A binder for this zinc-dependent peptidase from Ferroglobus faces a mixed chemical problem. The target's site sets a nonpolar stretch, with isoleucine, proline and leucines, beside charged side chains and backbone groups that can take hydrogen bonds. Covering the first releases ordered water, while covering the others costs hydration unless a polar partner is supplied.

All structures and binding outcomes here come from computation, not experiment.

Target sequence: MIVKISVVRADEKIVEKAVEKLENIYPFLDFEIVKENLPIERAYDSFRDQYVASKIVRMGANGYFKVIVTSVDLYENPLNFVFGLAIPLLRTAVVSYFRLVGENLILRLEKEIMHELGHLFGLDHCNNHCVMRFSNSVYEVDLKPVRFCEKCYSLILRFLENFP

Starting binder, a helical protein of 83 residues: DDDDDDDDDDEAYRRFFKLSSRMADRFLRIMDDDDDDDDEKEALLEDLEELREFIETFPPSMAMLKAIYLYSYDIFLEIIQEK

In silico complex, binder last:
Amino acid sequence: MIVKISVVRADEKIVEKAVEKLENIYPFLDFEIVKENLPIERAYDSFRDQYVASKIVRMGANGYFKVIVTSVDLYENPLNFVFGLAIPLLRTAVVSYFRLVGENLILRLEKEIMHELGHLFGLDHCNNHCVMRFSNSVYEVDLKPVRFCEKCYSLILRFLENFP
Amino acid sequence: DDDDDDDDDDEAYRRFFKLSSRMADRFLRIMDDDDDDDDEKEALLEDLEELREFIETFPPSMAMLKAIYLYSYDIFLEIIQEK
Repeated sequence: MIVKISVVRADEKIVEKAVEKLENIYPFLDFEIVKENLPIERAYDSFRDQYVASKIVRMGANGYFKVIVTSVDLYENPLNFVFGLAIPLLRTAVVSYFRLVGENLILRLEKEIMHELGHLFGLDHCNNHCVMRFSNSVYEVDLKPVRFCEKCYSLILRFLENFP
Repeated sequence: DDDDDDDDDDEAYRRFFKLSSRMADRFLRIMDDDDDDDDEKEALLEDLEELREFIETFPPSMAMLKAIYLYSYDIFLEIIQEK
């Protein structure tokens, strides 16, 4: 499965490290990293000092499976912030590491990329020990694994059968 | 004869993803060409409505996934109607 990783207002080296680790976990994923100059200033909300996640997804969507990675702070109503947002019919998601910074940045970014990609592959949130657990704090991100549970992984394999 | 329901589910998944793939191809063409091809836009809207009908058939056990796809449908529709 080829997935585009679009670097937008983000450190390319941070993104490369996270993506390399994900490919080592799931070799069926083939990530293609590209630098994109999306006009995300159009998604900026000056009152919040944040960017609207769905607007960034809309800007980057082009029909390919894609995860946009950024360093800017995201929100999506009615939530005060999000780590990421997937819009499955656009096959595009956005992930921000703005709130993930710290010693565990790379691992946290891995988990959030994989989480949103799971949504693009048709997965729901999961209550198992699984990357698909819902997380609304860095603490919760740190508690979940980077891997899919067996149930979610078997659903991914079924999804992949429809994309030879 | 085990898993007859699985065979029906496979056909439903194939139709869903085939339709989703066709929509993505049409969307790519509309966004790249920047032309006002009303026929291509109308075909995409028809595909989108067919896809919504599939989403409405999601069982109660898939309620969160259904909500994610309905939100995705709303966003996709808004983009197409702005073009």

Each design edits the template, the best binder so far, and is compared with it.

## Design 1: F76V

The binder's Phe76, in helix 3, rests on target Leu89 and Leu90. F76V is predicted to favor binding and enters the template. Valine keeps both contacts, while binder Met23, Leu28 and Tyr71 gain target Leu89, Gly63 and Ile87, respectively. The smaller side chain may let its neighbors settle closer.

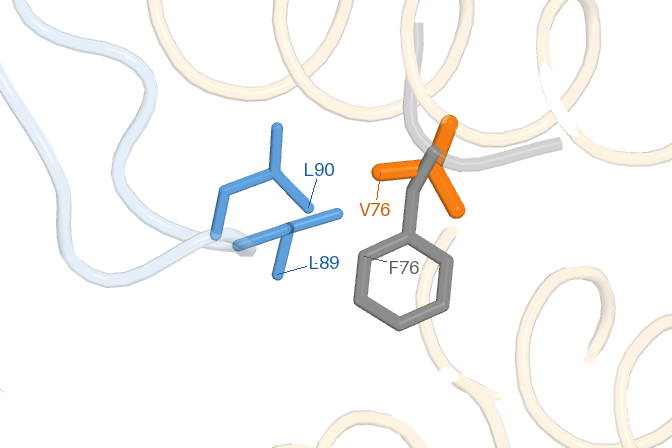
F76V beside target Leu89 and Leu90, with the old side chain gray, the new one orange and target residues blue. These views use one predicted model apiece and draw its polar contacts as dashes; the text counts only contacts that most of the models share.

## Design 2: I68T

I68T replaces a helix 3 isoleucine lying against target Pro88 and His119. Computed binding is weaker, and Ile68 stays. Threonine reaches only Pro88, and binder Tyr71 loses target Ile87. A shorter, more polar side chain probably fills this space less well.

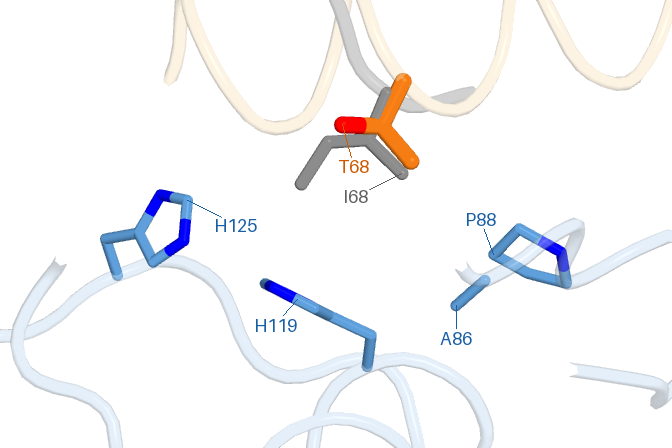
I68T with target Pro88, His119 and His125.

## Design 3: L48F/I75T

The binder's Leu48, in helix 2, grazes target Leu89, and Ile75, in helix 3, meets Ile87. With L48F/I75T, predicted binding comes out far weaker, and both edits are dropped. Phe48 packs against Leu89 and Thr75 still meets Ile87, but distant contacts vanish, including binder Leu65's backbone hydrogen bond to target Asp124. The binder may have shifted, though neither edit can be singled out.

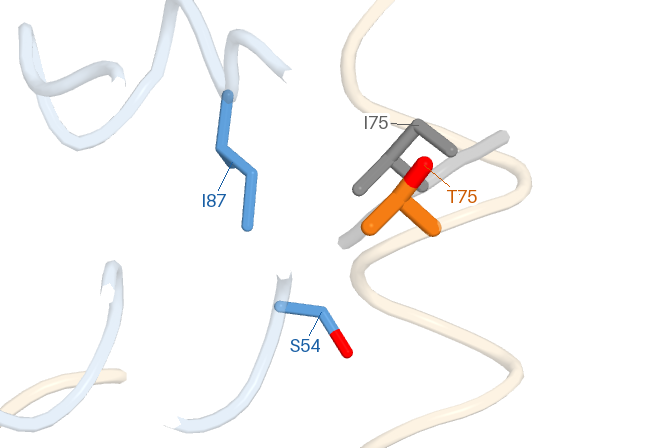
I75T near target Ser54 and Ile87, with the old binder laid onto the new pose.

## Design 4: F17L

In helix 1, the binder's Phe17 leans on target Phe159. Where F17L is made, modelled affinity climbs, and the template takes the edit. Leucine touches both Phe159 and target Asn162, suggesting that a branched aliphatic group fits against this target helix better than a flat ring.

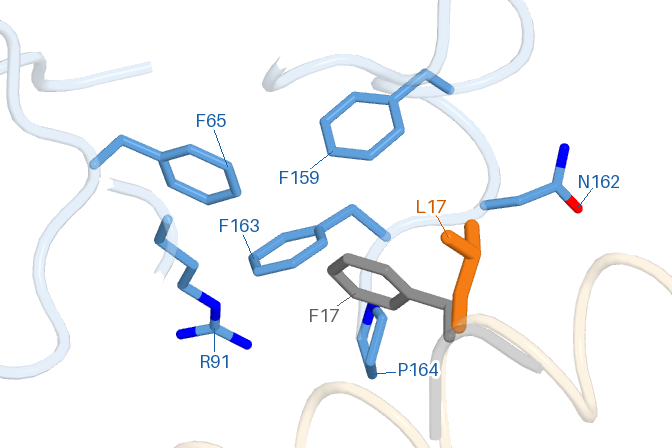
F17L with target Phe159, Asn162 and Phe163.

## Design 5: V76A/I79Y

In helix 3, the binder's Val76 covers target Leu90, and Ile79 lies along Arg58. V76A/I79Y is predicted to disfavor binding strongly and is set aside. Both new residues keep those partners, but binder Ile68 loses target His119 and helix 1 contacts rearrange. Alanine may be too small, tyrosine too bulky, or both.

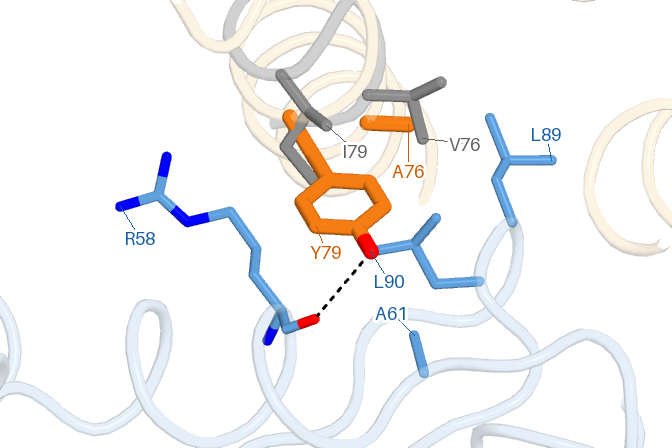
V76A/I79Y with target Arg58, Leu89 and Leu90.

## Design 6: Y69F

Y69F removes the hydroxyl from a helix 3 ring stacked against target Pro88 and Leu89. Computed binding is essentially unaltered, so Tyr69 remains. Phenylalanine keeps both partners and adds target Gly122. The hydroxyl appears dispensable.

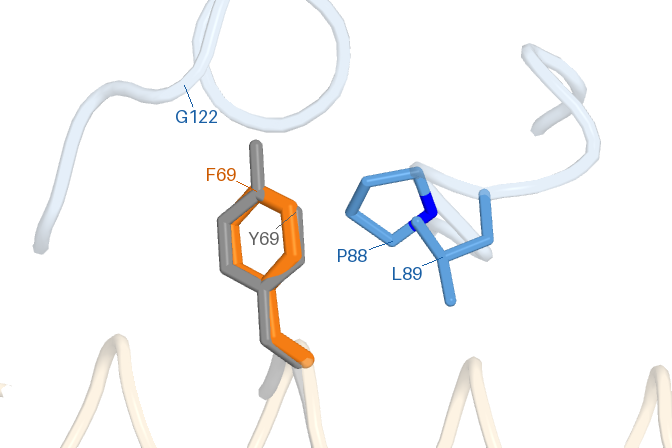
Y69F with target Pro88, Leu89 and Gly122.

## Design 7: I79N

The binder's Ile79 contacts target Arg58. With I79N, predicted binding comes out about equal, and the template stands. Asparagine still meets Arg58, as binder Phe27 and Met31 now do, but binder Glu82 loses its salt bridge there and Ile75 leaves target Ile87. Gains and losses may cancel.

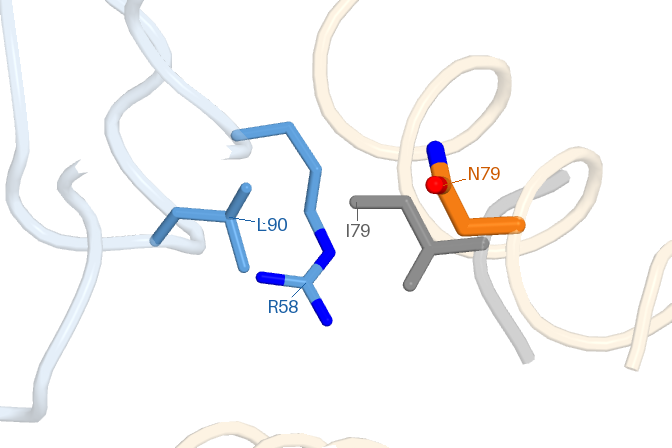
I79N beside target Arg58 and Leu90.

## Design 8: Y13H/S21N

In helix 1, the binder's Tyr13 spans target Arg158, Phe159 and Asn162, while Ser21 hydrogen-bonds to Arg91. Where Y13H/S21N is made, modelled affinity slips, and neither edit is kept. Asn21 holds Arg91, adds a hydrogen bond to the Asn162 backbone and touches target Phe163, but His13 finds no lasting partner. Lost tyrosine packing plausibly outweighs these gains, although the edits are not separated.

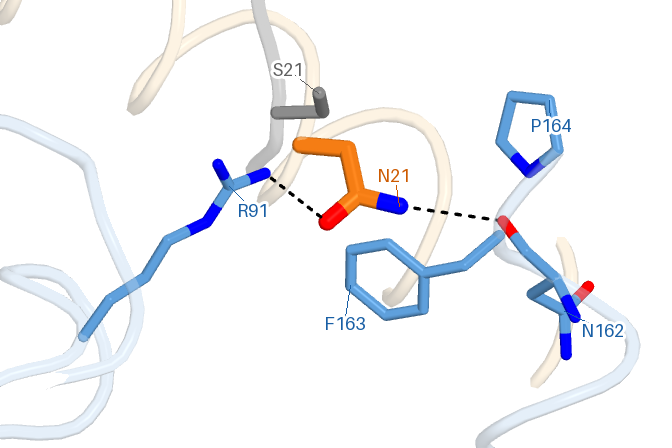
S21N with target Arg91, Asn162 and Phe163.

## Design 9: R14K

The binder's Arg14, in helix 1, lies against target Asn162 and hydrogen-bonds to it. R14K has a neutral predicted influence on binding and is not adopted. Lysine keeps only the packing, while binder Tyr13 gains a hydrogen bond to the target's Phe159 backbone, perhaps in compensation.

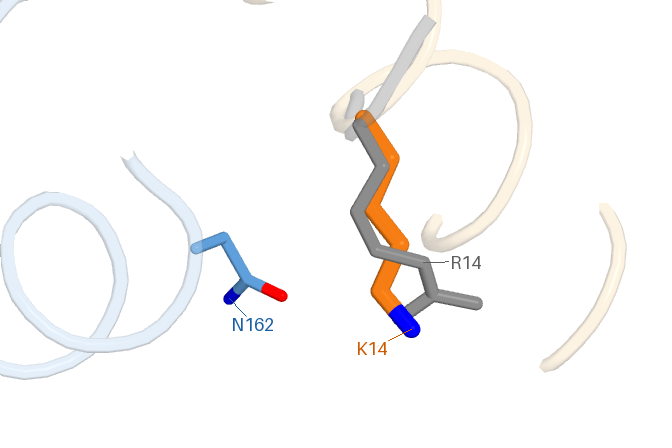
R14K beside target Asn162.

## Design 10: L65R

The binder's Leu65, in helix 3, sits against target Asp124 and makes a backbone hydrogen bond with it. Computed binding for L65R is weaker, so leucine stays. Arginine bonds instead to the target's Gly122 backbone and forms no salt bridge with Asp124, while binder Ile68 loses target His119. The charge seems to disturb the local fit without finding a counter-charge.

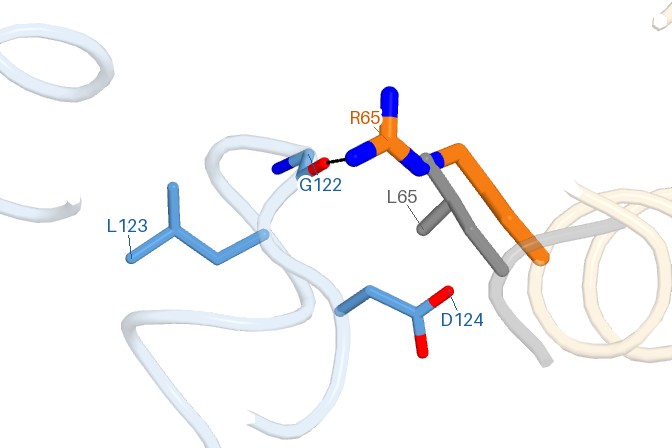
L65R with target Gly122, Leu123 and Asp124.

## Design 11: L28K/E82D

The binder's Leu28, in helix 1, touches target Asn62, and Glu82, in helix 3, pairs with Arg58. With L28K/E82D, predicted binding comes out level with the template, which is retained. Lysine reaches target Asn62 and Tyr64, and aspartate keeps the salt bridge. Both positions seem forgiving.

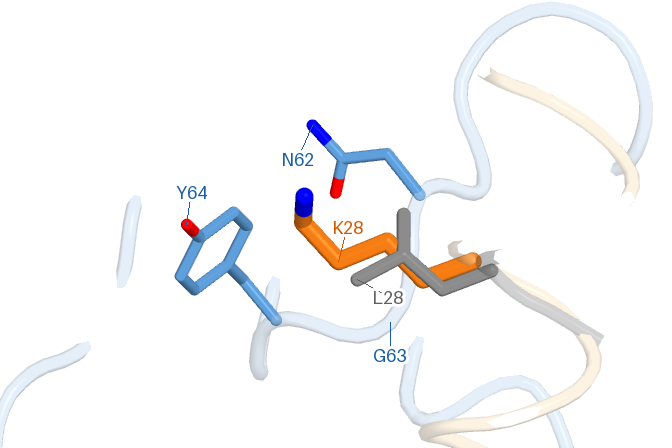
L28K with target Asn62, Gly63 and Tyr64.

## Design 12: L28I/I68L

L28I/I68L swaps isomers at binder Leu28, next to target Asn62, and Ile68, against Pro88 and His119. Modelled affinity is preserved, and the template is unchanged. Ile28 adds target Gly63, and Leu68 keeps both partners, unlike threonine. At position 68, nonpolar bulk appears to matter more than branching.

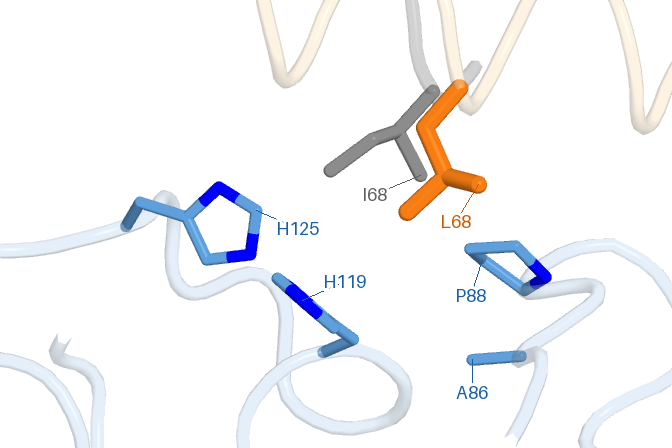
I68L with target Pro88, His119 and His125.

## Design 13: M62R

The binder's Met62, in a loop, only brushes target Asp124. M62R is predicted to have little influence on binding and is not carried forward. Arginine is equally peripheral, probably too loosely placed to exploit the opposite charge.

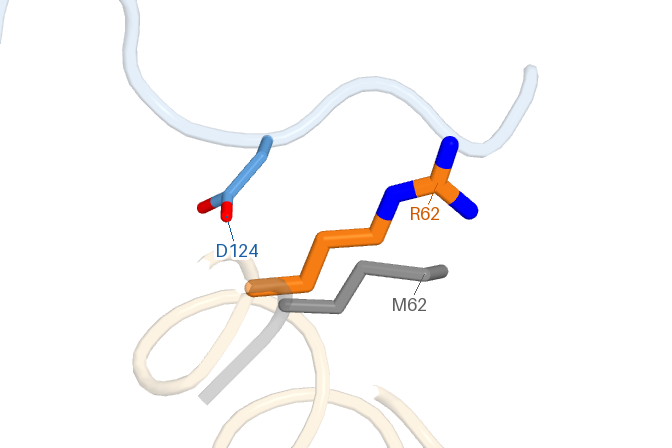
M62R near target Asp124.

## Design 14: D9Q/Y71S

The binder's Asp9, in helix 1, skims target Arg158. Tyr71, in helix 3, hydrogen-bonds to target Glu76 and packs against it and Ile87. Computed binding for D9Q/Y71S is weaker, and the pair is discarded. Gln9 stays marginal, while Ser71 has no persistent target contact. Serine's short reach is the likelier cause, though it is not tested alone.

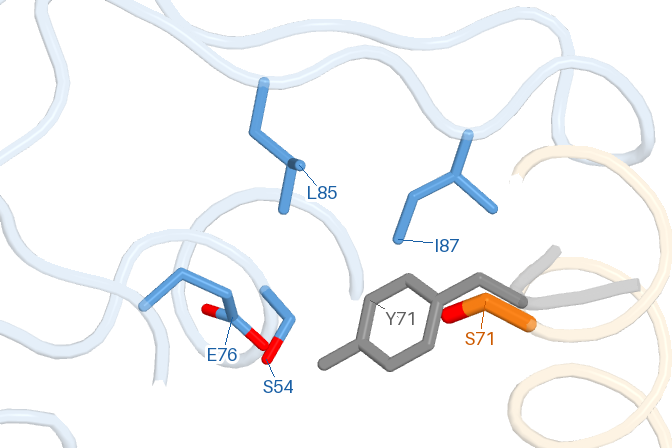
Y71S with target Ser54, Glu76 and Ile87.

## Design 15: A24L/I79M

The binder's Ala24, in helix 1, scarcely reaches target Leu89 and Arg91, while Ile79 rests on Arg58. With A24L/I79M, predicted binding comes out stronger, and both edits join the template. Leu24 packs against target Leu90 and Arg91, and Met79 keeps Arg58. Leucine plausibly fills a gap, but methionine may share the credit.

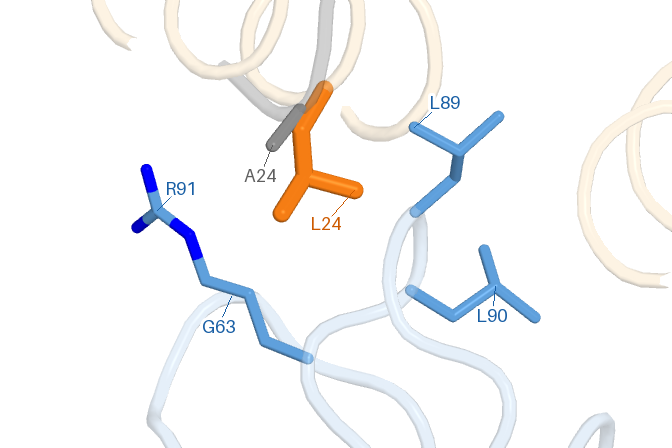
A24L with target Leu89, Leu90 and Arg91.

## Design 16: I75L

The binder's Ile75 lies against target Arg58 and Ile87. Where I75L is made, modelled affinity slips, so isoleucine stays. Leucine keeps Ile87 but trades Arg58 for target Ser54. Binder Glu78 loses its salt bridge to Arg58, and Tyr71 loses Ile87. Because the isomers are equal in size, shape is the likely cause.

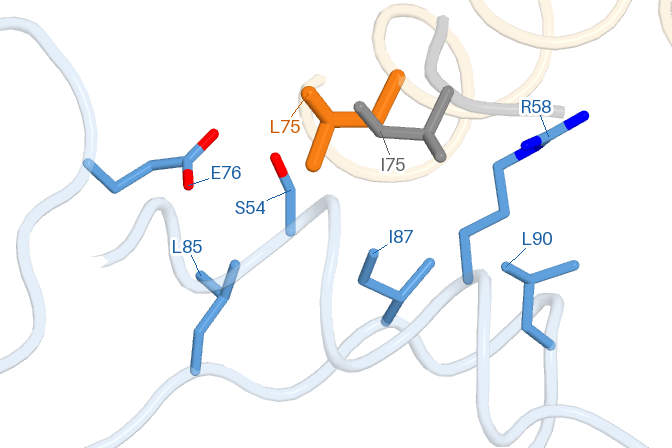
I75L with target Ser54, Arg58 and Ile87.

## What the target wants

The best binder is design 15, carrying F17L/A24L/F76V/I79M. It is predicted to bind far better than the starting binder, and its interface is modelled with confidence.

Its sequence: DDDDDDDDDDEAYRRFLKLSSRMLDRFLRIMDDDDDDDDEKEALLEDLEELREFIETFPPSMAMLKAIYLYSYDIVLEMIQEK

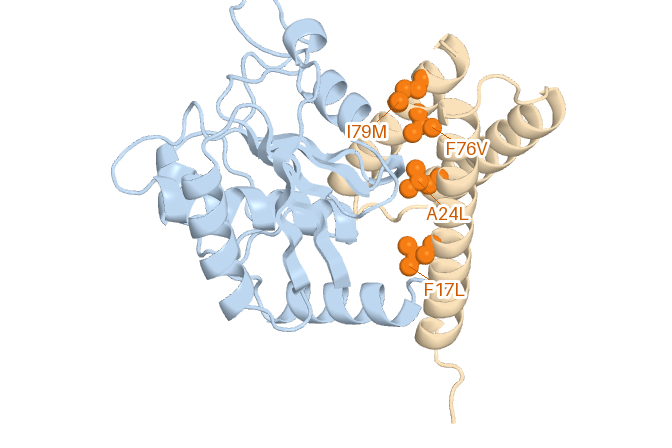
The final complex, with the target pale blue, the binder pale orange and side chains that differ from the start as orange spheres.

The predictions favor well-fitted nonpolar side chains from binder helix 3 over target Ile87 to Leu90: isoleucine or leucine at 68, an aromatic ring at 69, isoleucine at 75 and valine rather than phenylalanine at 76. From helix 1 they favor Leu24, tested together with Met79, against target Leu90 and Arg91, and Leu17 with Tyr13 against target Phe159 and Asn162.

Polar contacts frame this packing in the model. Binder Tyr71 bonds to target Glu76, Ser72 to the Leu89 backbone, Ser21 to Arg91, and Leu65, through a backbone hydrogen bond, to Asp124. Binder Glu78 and Glu82 pair with target Arg58, and Asp10 with Arg158. Binder positions 14, 28, 62, 79 and 82 allow some variation.

The predictions disfavor threonine at binder position 68, arginine at 65 and leucine at 75. On the less direct evidence of paired edits, they also disfavor shrinking Tyr13 or Tyr71, and the combinations L48F/I75T and V76A/I79Y.